Student: The target is COX assembly mitochondrial protein from Ectocarpus, possibly just one domain of it. The family is linked to the assembly of cytochrome c oxidase.
Target sequence: MATLKDGGRNDRLSWSKRAEHRLREELKEIALKRCDDSVAKFAACAREKGMLVVFSCREQNALMNSCLNQHTNEESFDRYKFEREIELHRETQAAKSPSG
The binder is an 82-residue minibinder built from helices.
Starting binder: EISFEEMEEALKSFLGRNNDDVWSMSVIILFRPFAEQAGMDEDEIDELEERLEELLEQGGEEDALVFLARIFRRVEARRRRR

In silico complex, binder last:
């Protein structure tokens, strides 16, 4: 649940720490879906190589990490929070103007 | 033959360049293949995965590395019995 800290326009909708944790977990799930191909390739390499993963799967690991980092960094999280704020605003507007 | 400490150090070096979120996801992704190779059944895998998730929430990087290294030791022990 989002809570106001300062209530100023310069402060975006202030998410509680619990809500931010939930949003971060959601972002990680999204990242896994967007990076499914590279994640699956790394997991398959790890399954085949077992103990040798640290030597034999370095390329797969690098590709997976680059993709996951791209979707979980601070910029991505800030964008995700902003998109969720827009969605909540649209839902609130639809509820206020049910045209019926 | 890799000692417990050598495996822990290898995992730390391999995983150490990631941000915290990527690091924690990588640990989980590695866990299931290792657990399956150790011959764990799905109930044991599910239980240990939950414990691993708890360790990661507490920010326990070294605890998670120890956890993975322990699973590796079980894989090695199974291979030696054959």
């Amino acid at each position: 649940m989002a809570t106001l800290k300062d209530g100023g326009r310069n402060d975006r909708l202030s998410w509680s720490k619990r809500a931010e944790h939930r949003l971060r977990e959601e972002l990680k799930e999204i990242a896994l879906k967007r990076c499914d191909d590279s994640v699956a390739k790394f997991a398959a390499c790890a399954r085949e190589k077992g103990m040798l993963v640290v030597f034999s799967c370095r390329e797969q690991n690098a590709l997976m990490n680059s993709c996951l980092n791209q979707h979980t960094n601070e910029e991505s999280f800030d964008r995700y929070k902003f998109e969720r704020e827009i969605e909540l605003h649209r839902e609130t507007q639809a509820a206020k103007s049910p045209s019926g | 033959e890799i000692s417990f400490e050598e495996m822990e150090e290898a995992l730390k070096s391999f995983l150490g360049r990631n941000n915290d979120d990527v690091w924690s996801m990588s640990v989980i992704i590695l866990f299931r293949p290792f657990a399956e190779q150790a011959g764990m059944d799905e109930d044991e895998i599910d239980e240990l995965e939950e414990r691993l998730e708890e360790l990661l929430e507490q920010g326990g990087e070294e605890d998670a590395l120890v956890f993975l290294a322990r699973i590796f030791r079980r894989v090695e022990a199974r291979r030696r019995r054959r």
What does the site look like?

Tutor: It is almost entirely helical. The target's Leu32, Val39, Phe42, Ala43, Ala46, Met51, Val53, Val54, Phe55, Met64 and Leu68 make it largely greasy. Around them sit positive charges (Arg24, Lys28, Arg47, Arg58) and polar Asn61, Asn65 and Asn69. The binder's first two helices supply most of the contacts. Structures and outcomes here are all computed, not measured: a model judges each interface, and nobody knows yet whether any design binds.

Student: I would like to ask, if you don't mind, whether Asn19Asp is bad news for the binding of the binder. Asn19 sits in the loop between helices 1 and 2 and hydrogen-bonds to the target's Asn69.

Tutor: Yes, bad news: predicted binding falls, and the working design stays as it was. Asp19 can't be placed with confidence, so its contacts are unknown. The edit swaps a neutral side chain for a negative one, which may suit Asn69 less well.

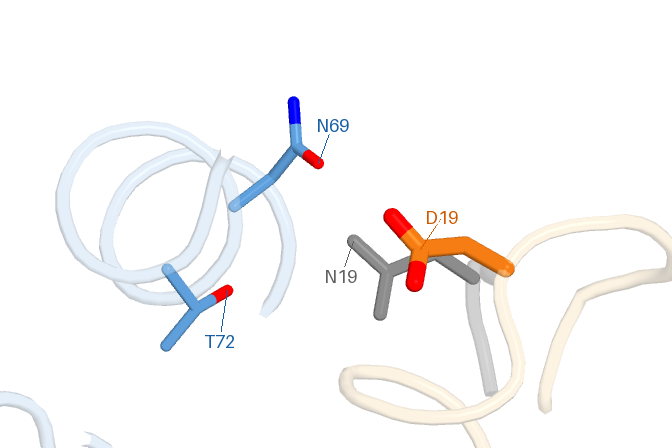
Close-up of Asn19Asp, with the old side chain in gray, the new one in orange, and the target's Asn69 and Thr72 in blue. The close-ups each come from a single predicted structure, whose polar contacts are dashed; the text goes by what most predictions agree on, which may be fewer bonds.

Student: Comment on whether Ala10Glu + Asp21Thr + Glu36Val favours or disfavours binding to the target. Ala10, on helix 1, rests against the target's Val54. On helix 2, Asp21 pairs its charge with the target's Arg24 and also touches Lys28, while Glu36 forms a salt bridge with Arg47.

Tutor: It disfavours predicted binding, so none of the three is kept. Glu10 still meets Val54 and adds Phe55, but Thr21 touches only Thr72 and Val36 has no lasting contact. Two negative charges facing positive target residues are gone, a likely reason for the drop, though the edits can't be separated.

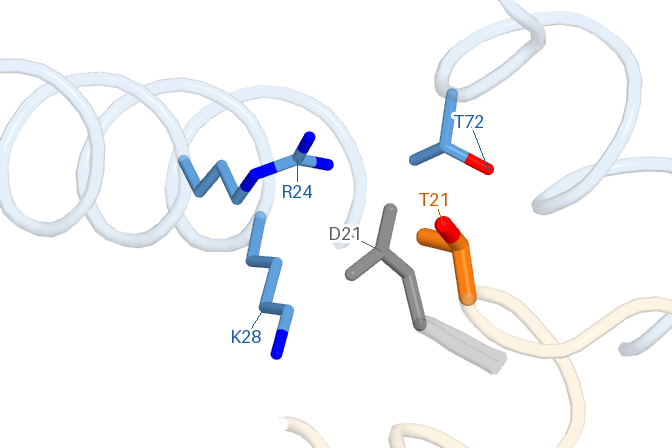
Close-up of Asp21Thr, with the target's Arg24, Lys28 and Thr72.

Student: Thinking about Pro33Val + Phe72Leu for the binder. Worth it? Pro33, on helix 2, lies against the target's Ala46 and Arg47. Phe72, on helix 4, has no steady contact.

Tutor: Probably, yes. A gain in binding is predicted, and both edits join the working design. Val33 keeps Ala46 and Arg47 and adds Ala43, while Leu72 now reaches Met51. Extra greasy contact probably helps, but the pair was tried together, so neither edit can claim the gain.

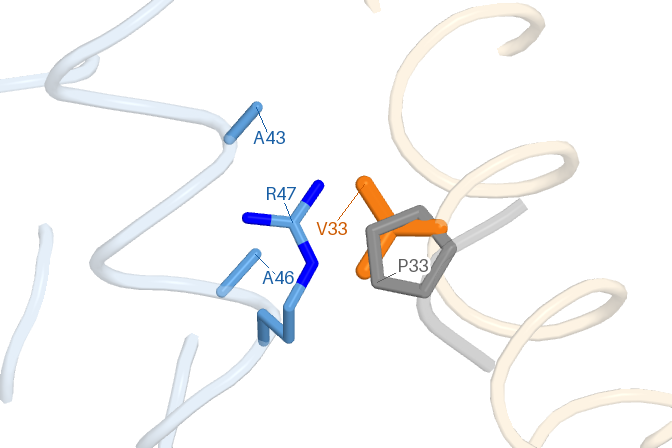
Close-up of Pro33Val, with the target's Ala43, Ala46 and Arg47.

Student: Is Ser26Tyr + Leu30Tyr + Val33Trp likely to make the binder stickier toward the target? All three are on helix 2. Ser26 hydrogen-bonds to the target's Asn65, Leu30 covers Phe42, and Val33 touches Ala43, Ala46 and Arg47.

Tutor: No, likely much less sticky: the predicted loss is large, and the working design is unchanged. None of the new side chains has a trustworthy position. Three bulky aromatics along one helix may simply be too much to fit, but which of them does the harm is unclear.

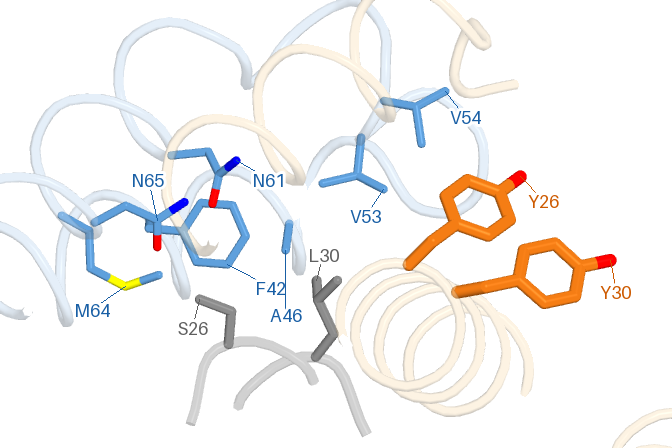
Close-up of Ser26Tyr and Leu30Tyr, the variant laid onto the earlier design's pose, with target residues including Phe42, Val53, Met64 and Asn65.

Student: I am working through a panel of designs and would really appreciate your view: does Met25Glu + Ile29Arg make the binder stick better to the target? Met25, on helix 2, covers the target's Lys28, Leu32 and Leu68. Ile29, one turn on, sits among Val39, Phe42 and Met64.

Tutor: No, the model expects far worse binding, and both edits are dropped. Neither new side chain is placed with confidence. The likely trouble is charge put where the target is mostly greasy; Lys28 nearby doesn't rescue the variant.

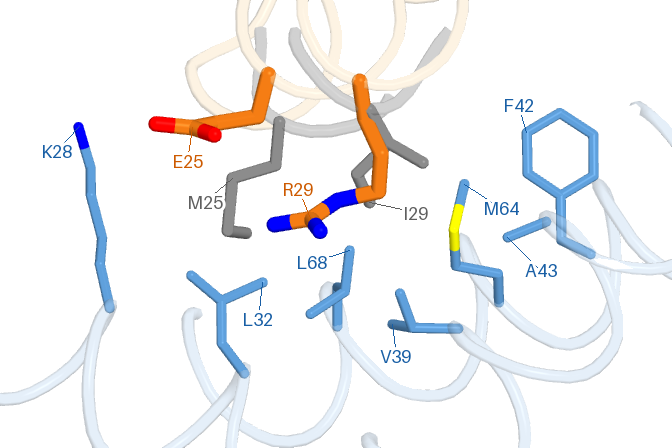
Close-up of Met25Glu and Ile29Arg, with target residues including Lys28, Leu32, Val39, Phe42 and Leu68.

Student: Would one anticipate a predicted loss of binding from Ile2Met, compared with the working design? Ile2, near the start of the chain, only grazes the target's Phe55.

Tutor: No; one would anticipate better binding, and Met2 is carried forward. It now sits firmly against Phe55. Arg79, on helix 4, also gains a hydrogen bond to the backbone of the target's Glu48. This edit was made alone, so the predicted gain is its own, probably because the longer, flexible side chain reaches Phe55 better.

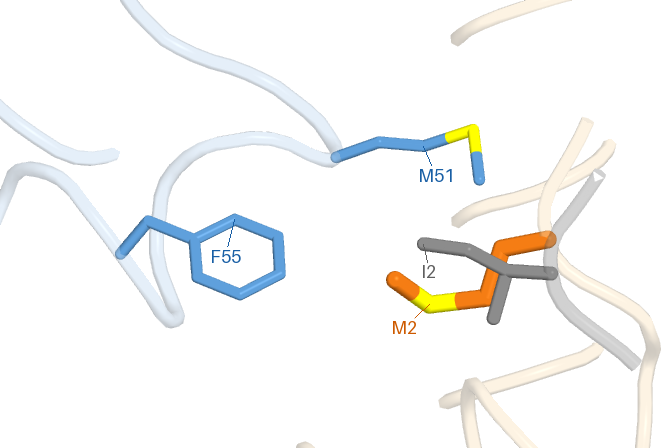
Close-up of Ile2Met, with the target's Met51 and Phe55.

Student: I'd like to ask whether Leu11Ser + Met25Tyr is bad news for binding. Leu11, on helix 1, lies on the target's Val54, and Met25 still covers Lys28, Leu32 and Leu68.

Tutor: Yes, very bad news by prediction, so the working design stands. Tyr25 keeps all three of Met25's contacts, but Ser11 hardly reaches Val54. The salt bridge from Asp21 to Arg24 and Arg79's hydrogen bond also vanish. Small, polar Ser is a poor match for greasy Val54, which may be part of the reason; Tyr25's share is unknown.

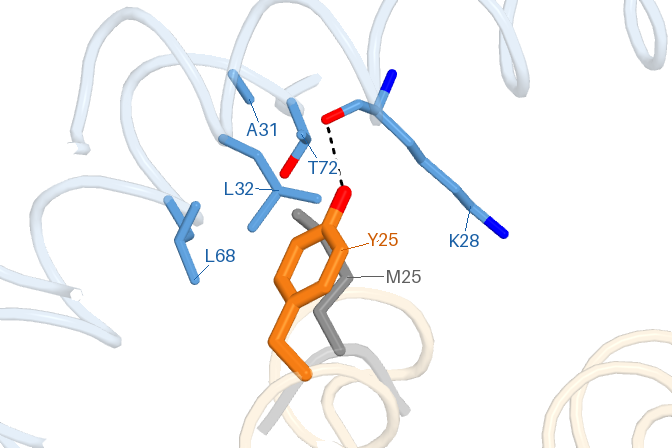
Close-up of Met25Tyr, with target residues including Lys28, Leu32 and Leu68.

Student: Does Met25Tyr + Arg79Tyr favour or disfavour binding? Met25's contacts are as before, and Arg79 hydrogen-bonds to the backbone of the target's Arg47 and Glu48.

Tutor: It disfavours binding in the model, and neither edit is kept. Tyr25 again holds Lys28, Leu32 and Leu68, whereas Tyr79 has no steady contact. The lost hydrogen bonds at 79 are a plausible cause. Still, Met25Tyr has now been in two losing variants, each time with a partner, so it isn't cleared.

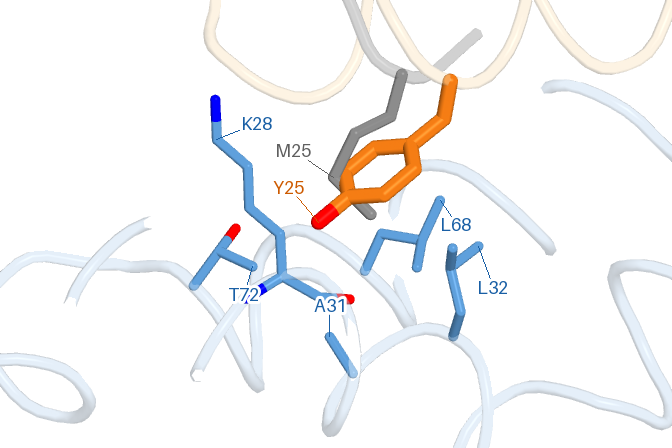
Close-up of Met25Tyr in this variant, with target residues including Lys28, Leu32 and Leu68.

Student: Phe14Leu + Arg79Lys: worth it? Phe14, on helix 1, touches the target's Phe42, Val53, Val54, Cys57, Arg58 and Asn61, and its backbone hydrogen-bonds to Asn61. Arg79 has the same backbone contacts as before.

Tutor: Probably not; binding is predicted to fall, and the working design remains. Leu14 loses Phe42, Cys57 and the hydrogen bond to Asn61. Lys79 only skims Gly50. Leu is smaller than Phe and not aromatic, so it probably fills this spot less well, but the lysine may share the blame.

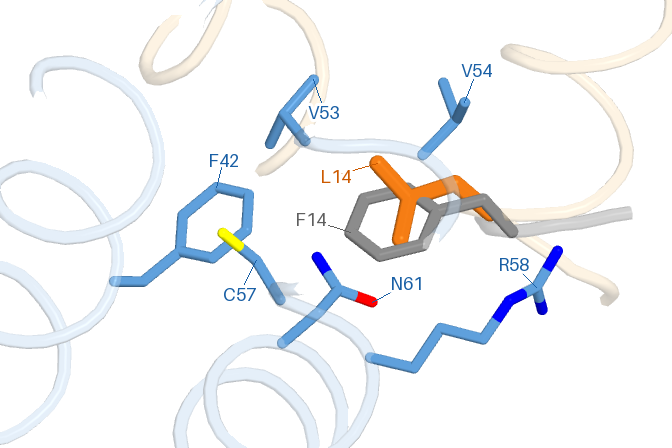
Close-up of Phe14Leu, with target residues including Phe42, Val54, Cys57 and Asn61.

Student: Is Gln37Glu + Glu53Val likely to make the binder stickier? Gln37, on helix 2, rests on the target's Arg47. Glu53, on helix 3, meets nothing on the target.

Tutor: Yes, likely stickier, and both edits go into the working design. Glu37 stays on Arg47 and adds a salt bridge. Val53 still has no contact. Opposite charges meeting at Arg47 offer the likely reason, though Glu53Val wasn't tested apart.

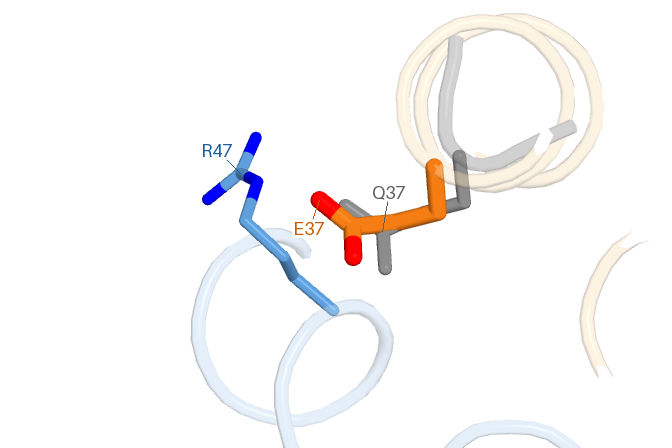
Close-up of Gln37Glu, with the target's Arg47.

Student: Next in my panel is Glu1Ser + Ser26Ala + Asp46Gln. Does it make the binder stick better? Ser26 hydrogen-bonds to the target's Asn65; Glu1, at the start of the chain, and Asp46, on helix 3, have no steady contact.

Tutor: Yes, predicted binding improves, and all three are carried forward. Oddly, the hydrogen bond to Asn65 is lost: Ala26 just brushes Met64 and Asn65, and the other two still touch nothing. The contacts don't explain the gain.

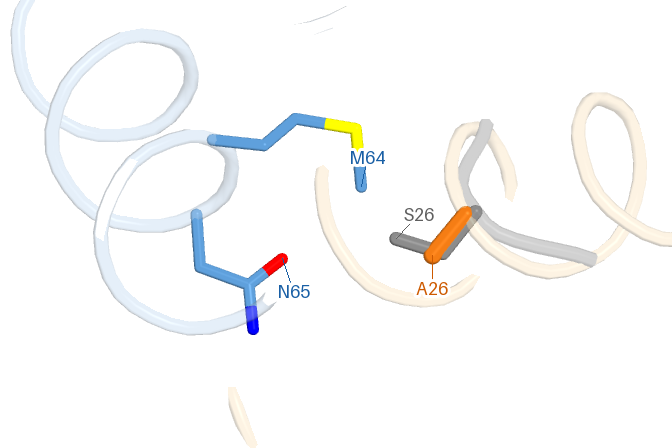
Close-up of Ser26Ala, with the target's Met64 and Asn65.

Student: Would one anticipate that Leu15Phe + Asn18Leu is predicted to do worse at binding than the working design? Leu15, on helix 1, and Asn18, in the loop after it, both lack steady contacts.

Tutor: Yes, a drop in predicted binding is anticipated, and the edits are left out. Phe15 still finds no partner. Leu18 does touch Asn65, but a greasy side chain probably gains little from a polar one. That doesn't account for an actual loss.

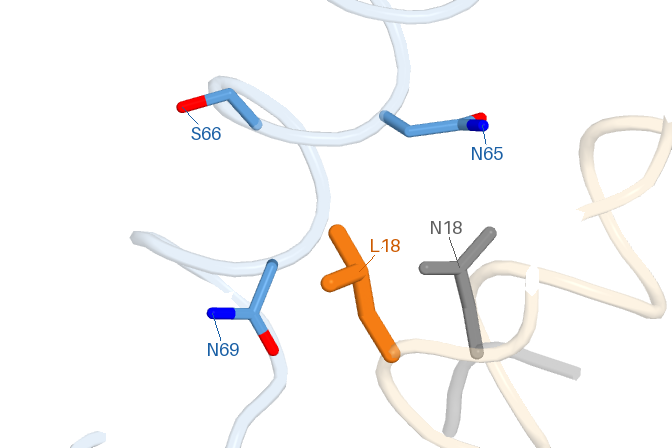
Close-up of Asn18Leu, with the target's Asn65, Ser66 and Asn69.

Student: Is Leu15Phe + Glu57Asp + Glu76Asp bad news? Leu15 has no steady contact. Glu57, on helix 3, sits near the target's Glu25, like charge beside like, and Glu76, on helix 4, touches Met51.

Tutor: Yes, bad news in the predictions, so the working design is untouched. Asp57 still faces Glu25, Asp76 still touches Met51, and Phe15 remains idle. Leu11 and Phe34 even pick up contacts with Val54 and Val53. Nothing in the contacts explains the fall.

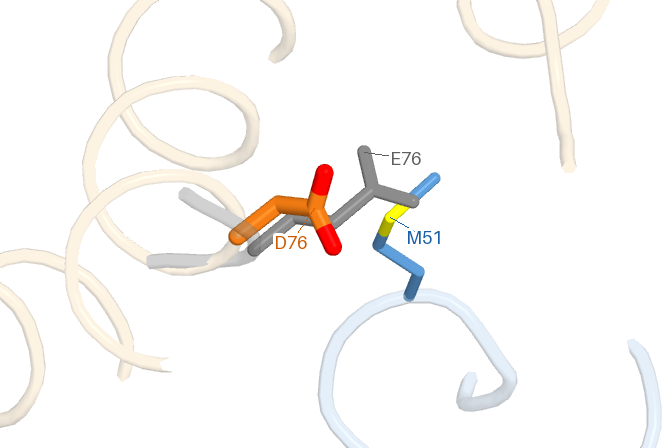
Close-up of Glu76Asp, with the target's Met51.

Student: Comment on Ser13Asp + Glu61Arg, please: does it favour binding or not? Neither Ser13, on helix 1, nor Glu61, on helix 4, has a steady contact.

Tutor: It does neither; predicted binding is about the same, and the edits aren't adopted. Asp13 forms a salt bridge with the target's Arg58, while Arg61 touches nothing. Phe14's backbone loses its hydrogen bond to Asn61, which may offset the new charge pair.

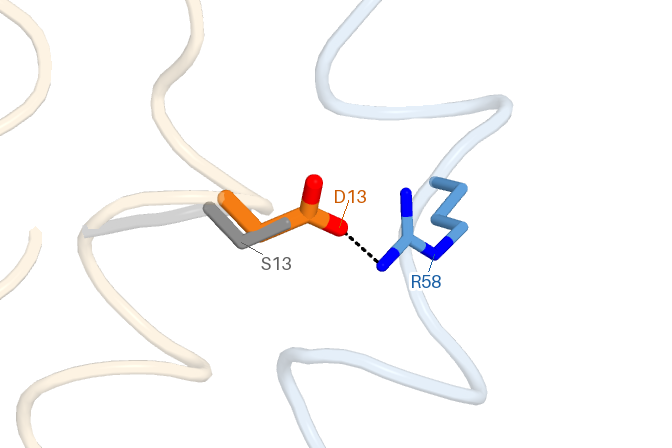
Close-up of Ser13Asp, with the target's Arg58.

Student: What about Ala26Arg + Glu37Asp + Leu72Met, is it worth it? Ala26 brushes the target's Met64 and Asn65, Glu37 holds Arg47 by a salt bridge, and Leu72 lies on Gly50 and Met51.

Tutor: Not for binding; no real change is expected, and the working design stays. Arg26 hydrogen-bonds to Asn61 and lies on Met64 and Asn65. But Asp37, one carbon shorter than Glu, loses Arg47, and Met72 has only faint contacts. Gains and losses may cancel.

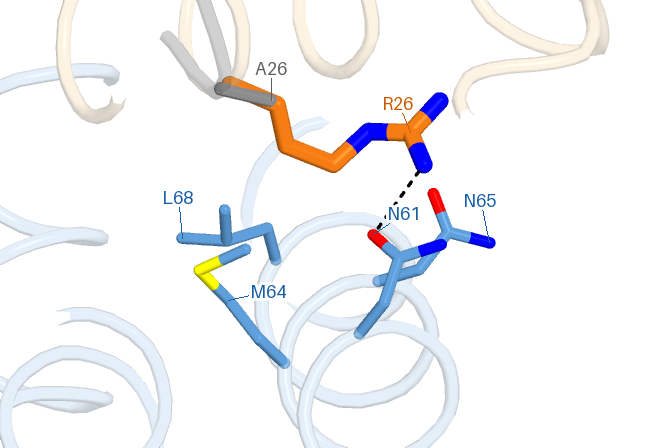
Close-up of Ala26Arg, with the target's Asn61, Met64, Asn65 and Leu68.

Student: Is Leu15Phe + Glu76Asp, this time without the edit at 57, likely to make the binder stickier? Leu15 is idle and Glu76 touches the target's Met51.

Tutor: No, likely less sticky, and it isn't kept. Asp76 holds Met51 and Phe15 just grazes Asn65, while Met2 loses Met51. The contacts give no clear reason. The comparison does teach something: this pair is predicted to lose binding even without Glu57Asp.

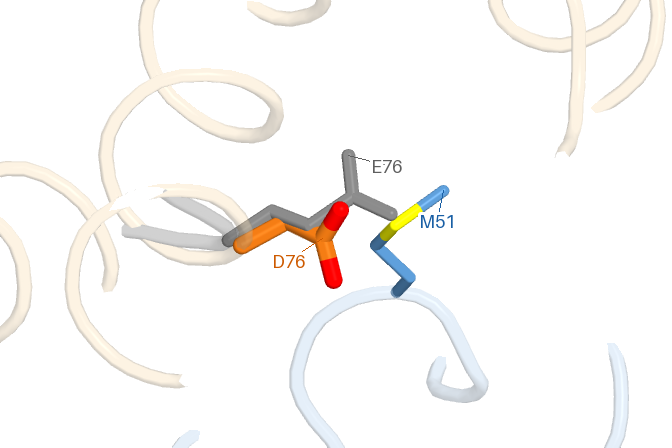
Close-up of Glu76Asp in this variant, with the target's Met51.

Student: Does Ala10Val + Leu72Phe make the binder stick better? Ala10 lies on the target's Val54, and Leu72 on Gly50 and Met51.

Tutor: No, the model has binding much worse, so both are rejected. Val10 and Phe72 keep those very contacts, yet Phe14 loses Cys57 and its backbone hydrogen bond to Asn61. Both new side chains are larger, and the added bulk may disturb the fit nearby; which one matters more is unresolved.

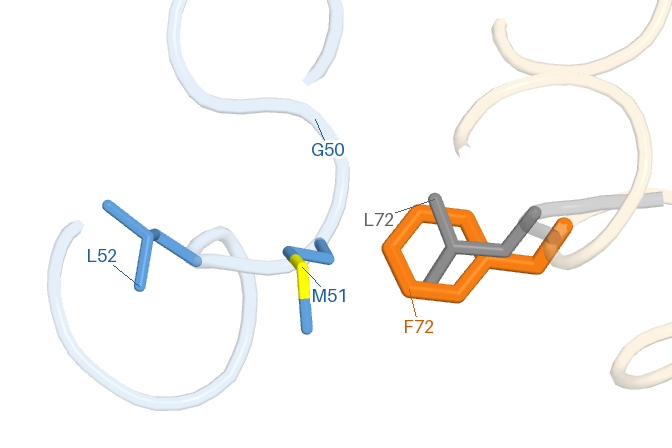
Close-up of Leu72Phe, with the target's Gly50, Met51 and Leu52.

Student: Would one anticipate a fall in predicted binding from Met2Phe + Glu61Arg + Arg81Ala? Met2 sits on the target's Met51 and Phe55; Glu61 and Arg81, both on helix 4, have no steady contact.

Tutor: No, comparable binding is anticipated, and the working design is kept. Phe2 holds both Met51 and Phe55, and the other two still touch nothing. One large greasy side chain probably stands in for another here.

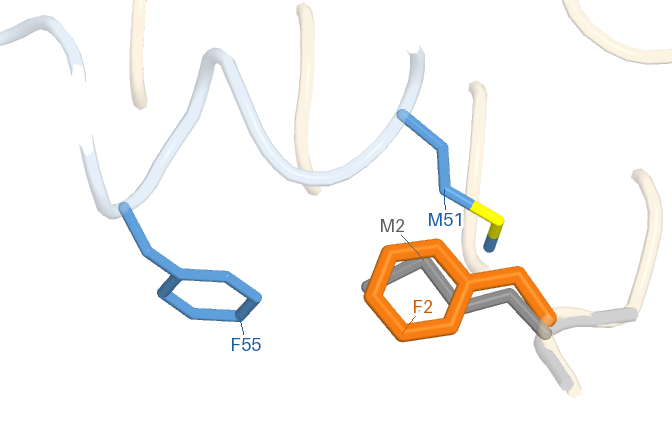
Close-up of Met2Phe, with the target's Met51 and Phe55.

Student: May I ask whether Phe34Tyr + Arg79Lys is bad news? Phe34, on helix 2, lies on the target's Ala46 and Gly50, and Arg79 hydrogen-bonds to the backbone of Arg47 and Glu48.

Tutor: Yes, bad news: predicted binding drops, and neither is adopted. Tyr34 keeps its contacts and adds a hydrogen bond to the backbone of Gly50. Lys79, however, only grazes Arg47, Glu48 and Gly50. Losing the arginine's hydrogen bonds is the likelier cause, though the pair wasn't split.

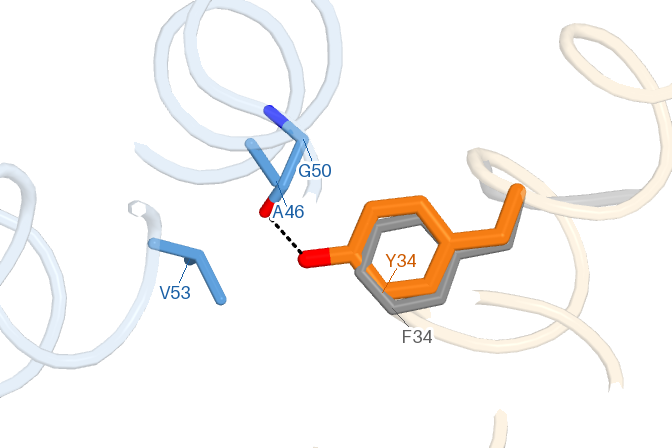
Close-up of Phe34Tyr, with the target's Ala46, Gly50 and Val53.

Student: So which design comes out best overall?

Tutor: The working design as it stood after Glu1Ser + Ser26Ala + Asp46Gln. It also carries Pro33Val, Phe72Leu, Ile2Met, Gln37Glu and Glu53Val, and its predicted binding is far better than the starting binder's.
Final binder: SMSFEEMEEALKSFLGRNNDDVWSMAVIILFRVFAEEAGMDEDEIQELEERLVELLEQGGEEDALVFLARILRRVEARRRRR

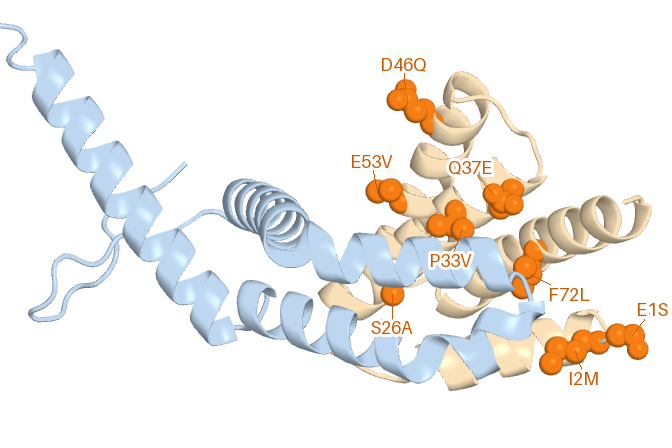
The whole final complex, with the target in pale blue, the binder in pale orange, and side chains that differ from the start as orange spheres.

Student: What, then, does this target want from a binder?

Tutor: The predictions favor a greasy face on helix 2: Met25, Ile29, Leu30, Val33 and Phe34, set against the target's Leu32, Val39, Phe42, Ala43 and Ala46. Charges at 25 and 29 together, or large aromatics at 26, 30 and 33 together, are predicted to be very costly. On helix 1, Phe14 looks best left aromatic, with Leu11 greasy and Ala10 small, though every edit there came with partners. Near Met51 and Phe55, a long or large greasy residue suits position 2, where Met is predicted to beat Ile and Phe seems to do about as well. Leu looks a better choice than Phe at 72.

Around that core, the predictions favor matched polarity. Asp21 faces Arg24, Glu36 and Glu37 face Arg47, and Asn19 should stay neutral beside Asn69. Arg79 deserves protection: all three variants that replaced it, with Lys or Tyr, were predicted to be worse, always alongside another edit. Position 26 is more forgiving, since Ala was part of a gain and Arg part of a tie.

Finally, don't just count contacts. Asp13 gained a salt bridge without any predicted benefit, and Ala26 lost a hydrogen bond in a variant that was predicted to improve. Where edits traveled together, test them singly before trusting any one of them.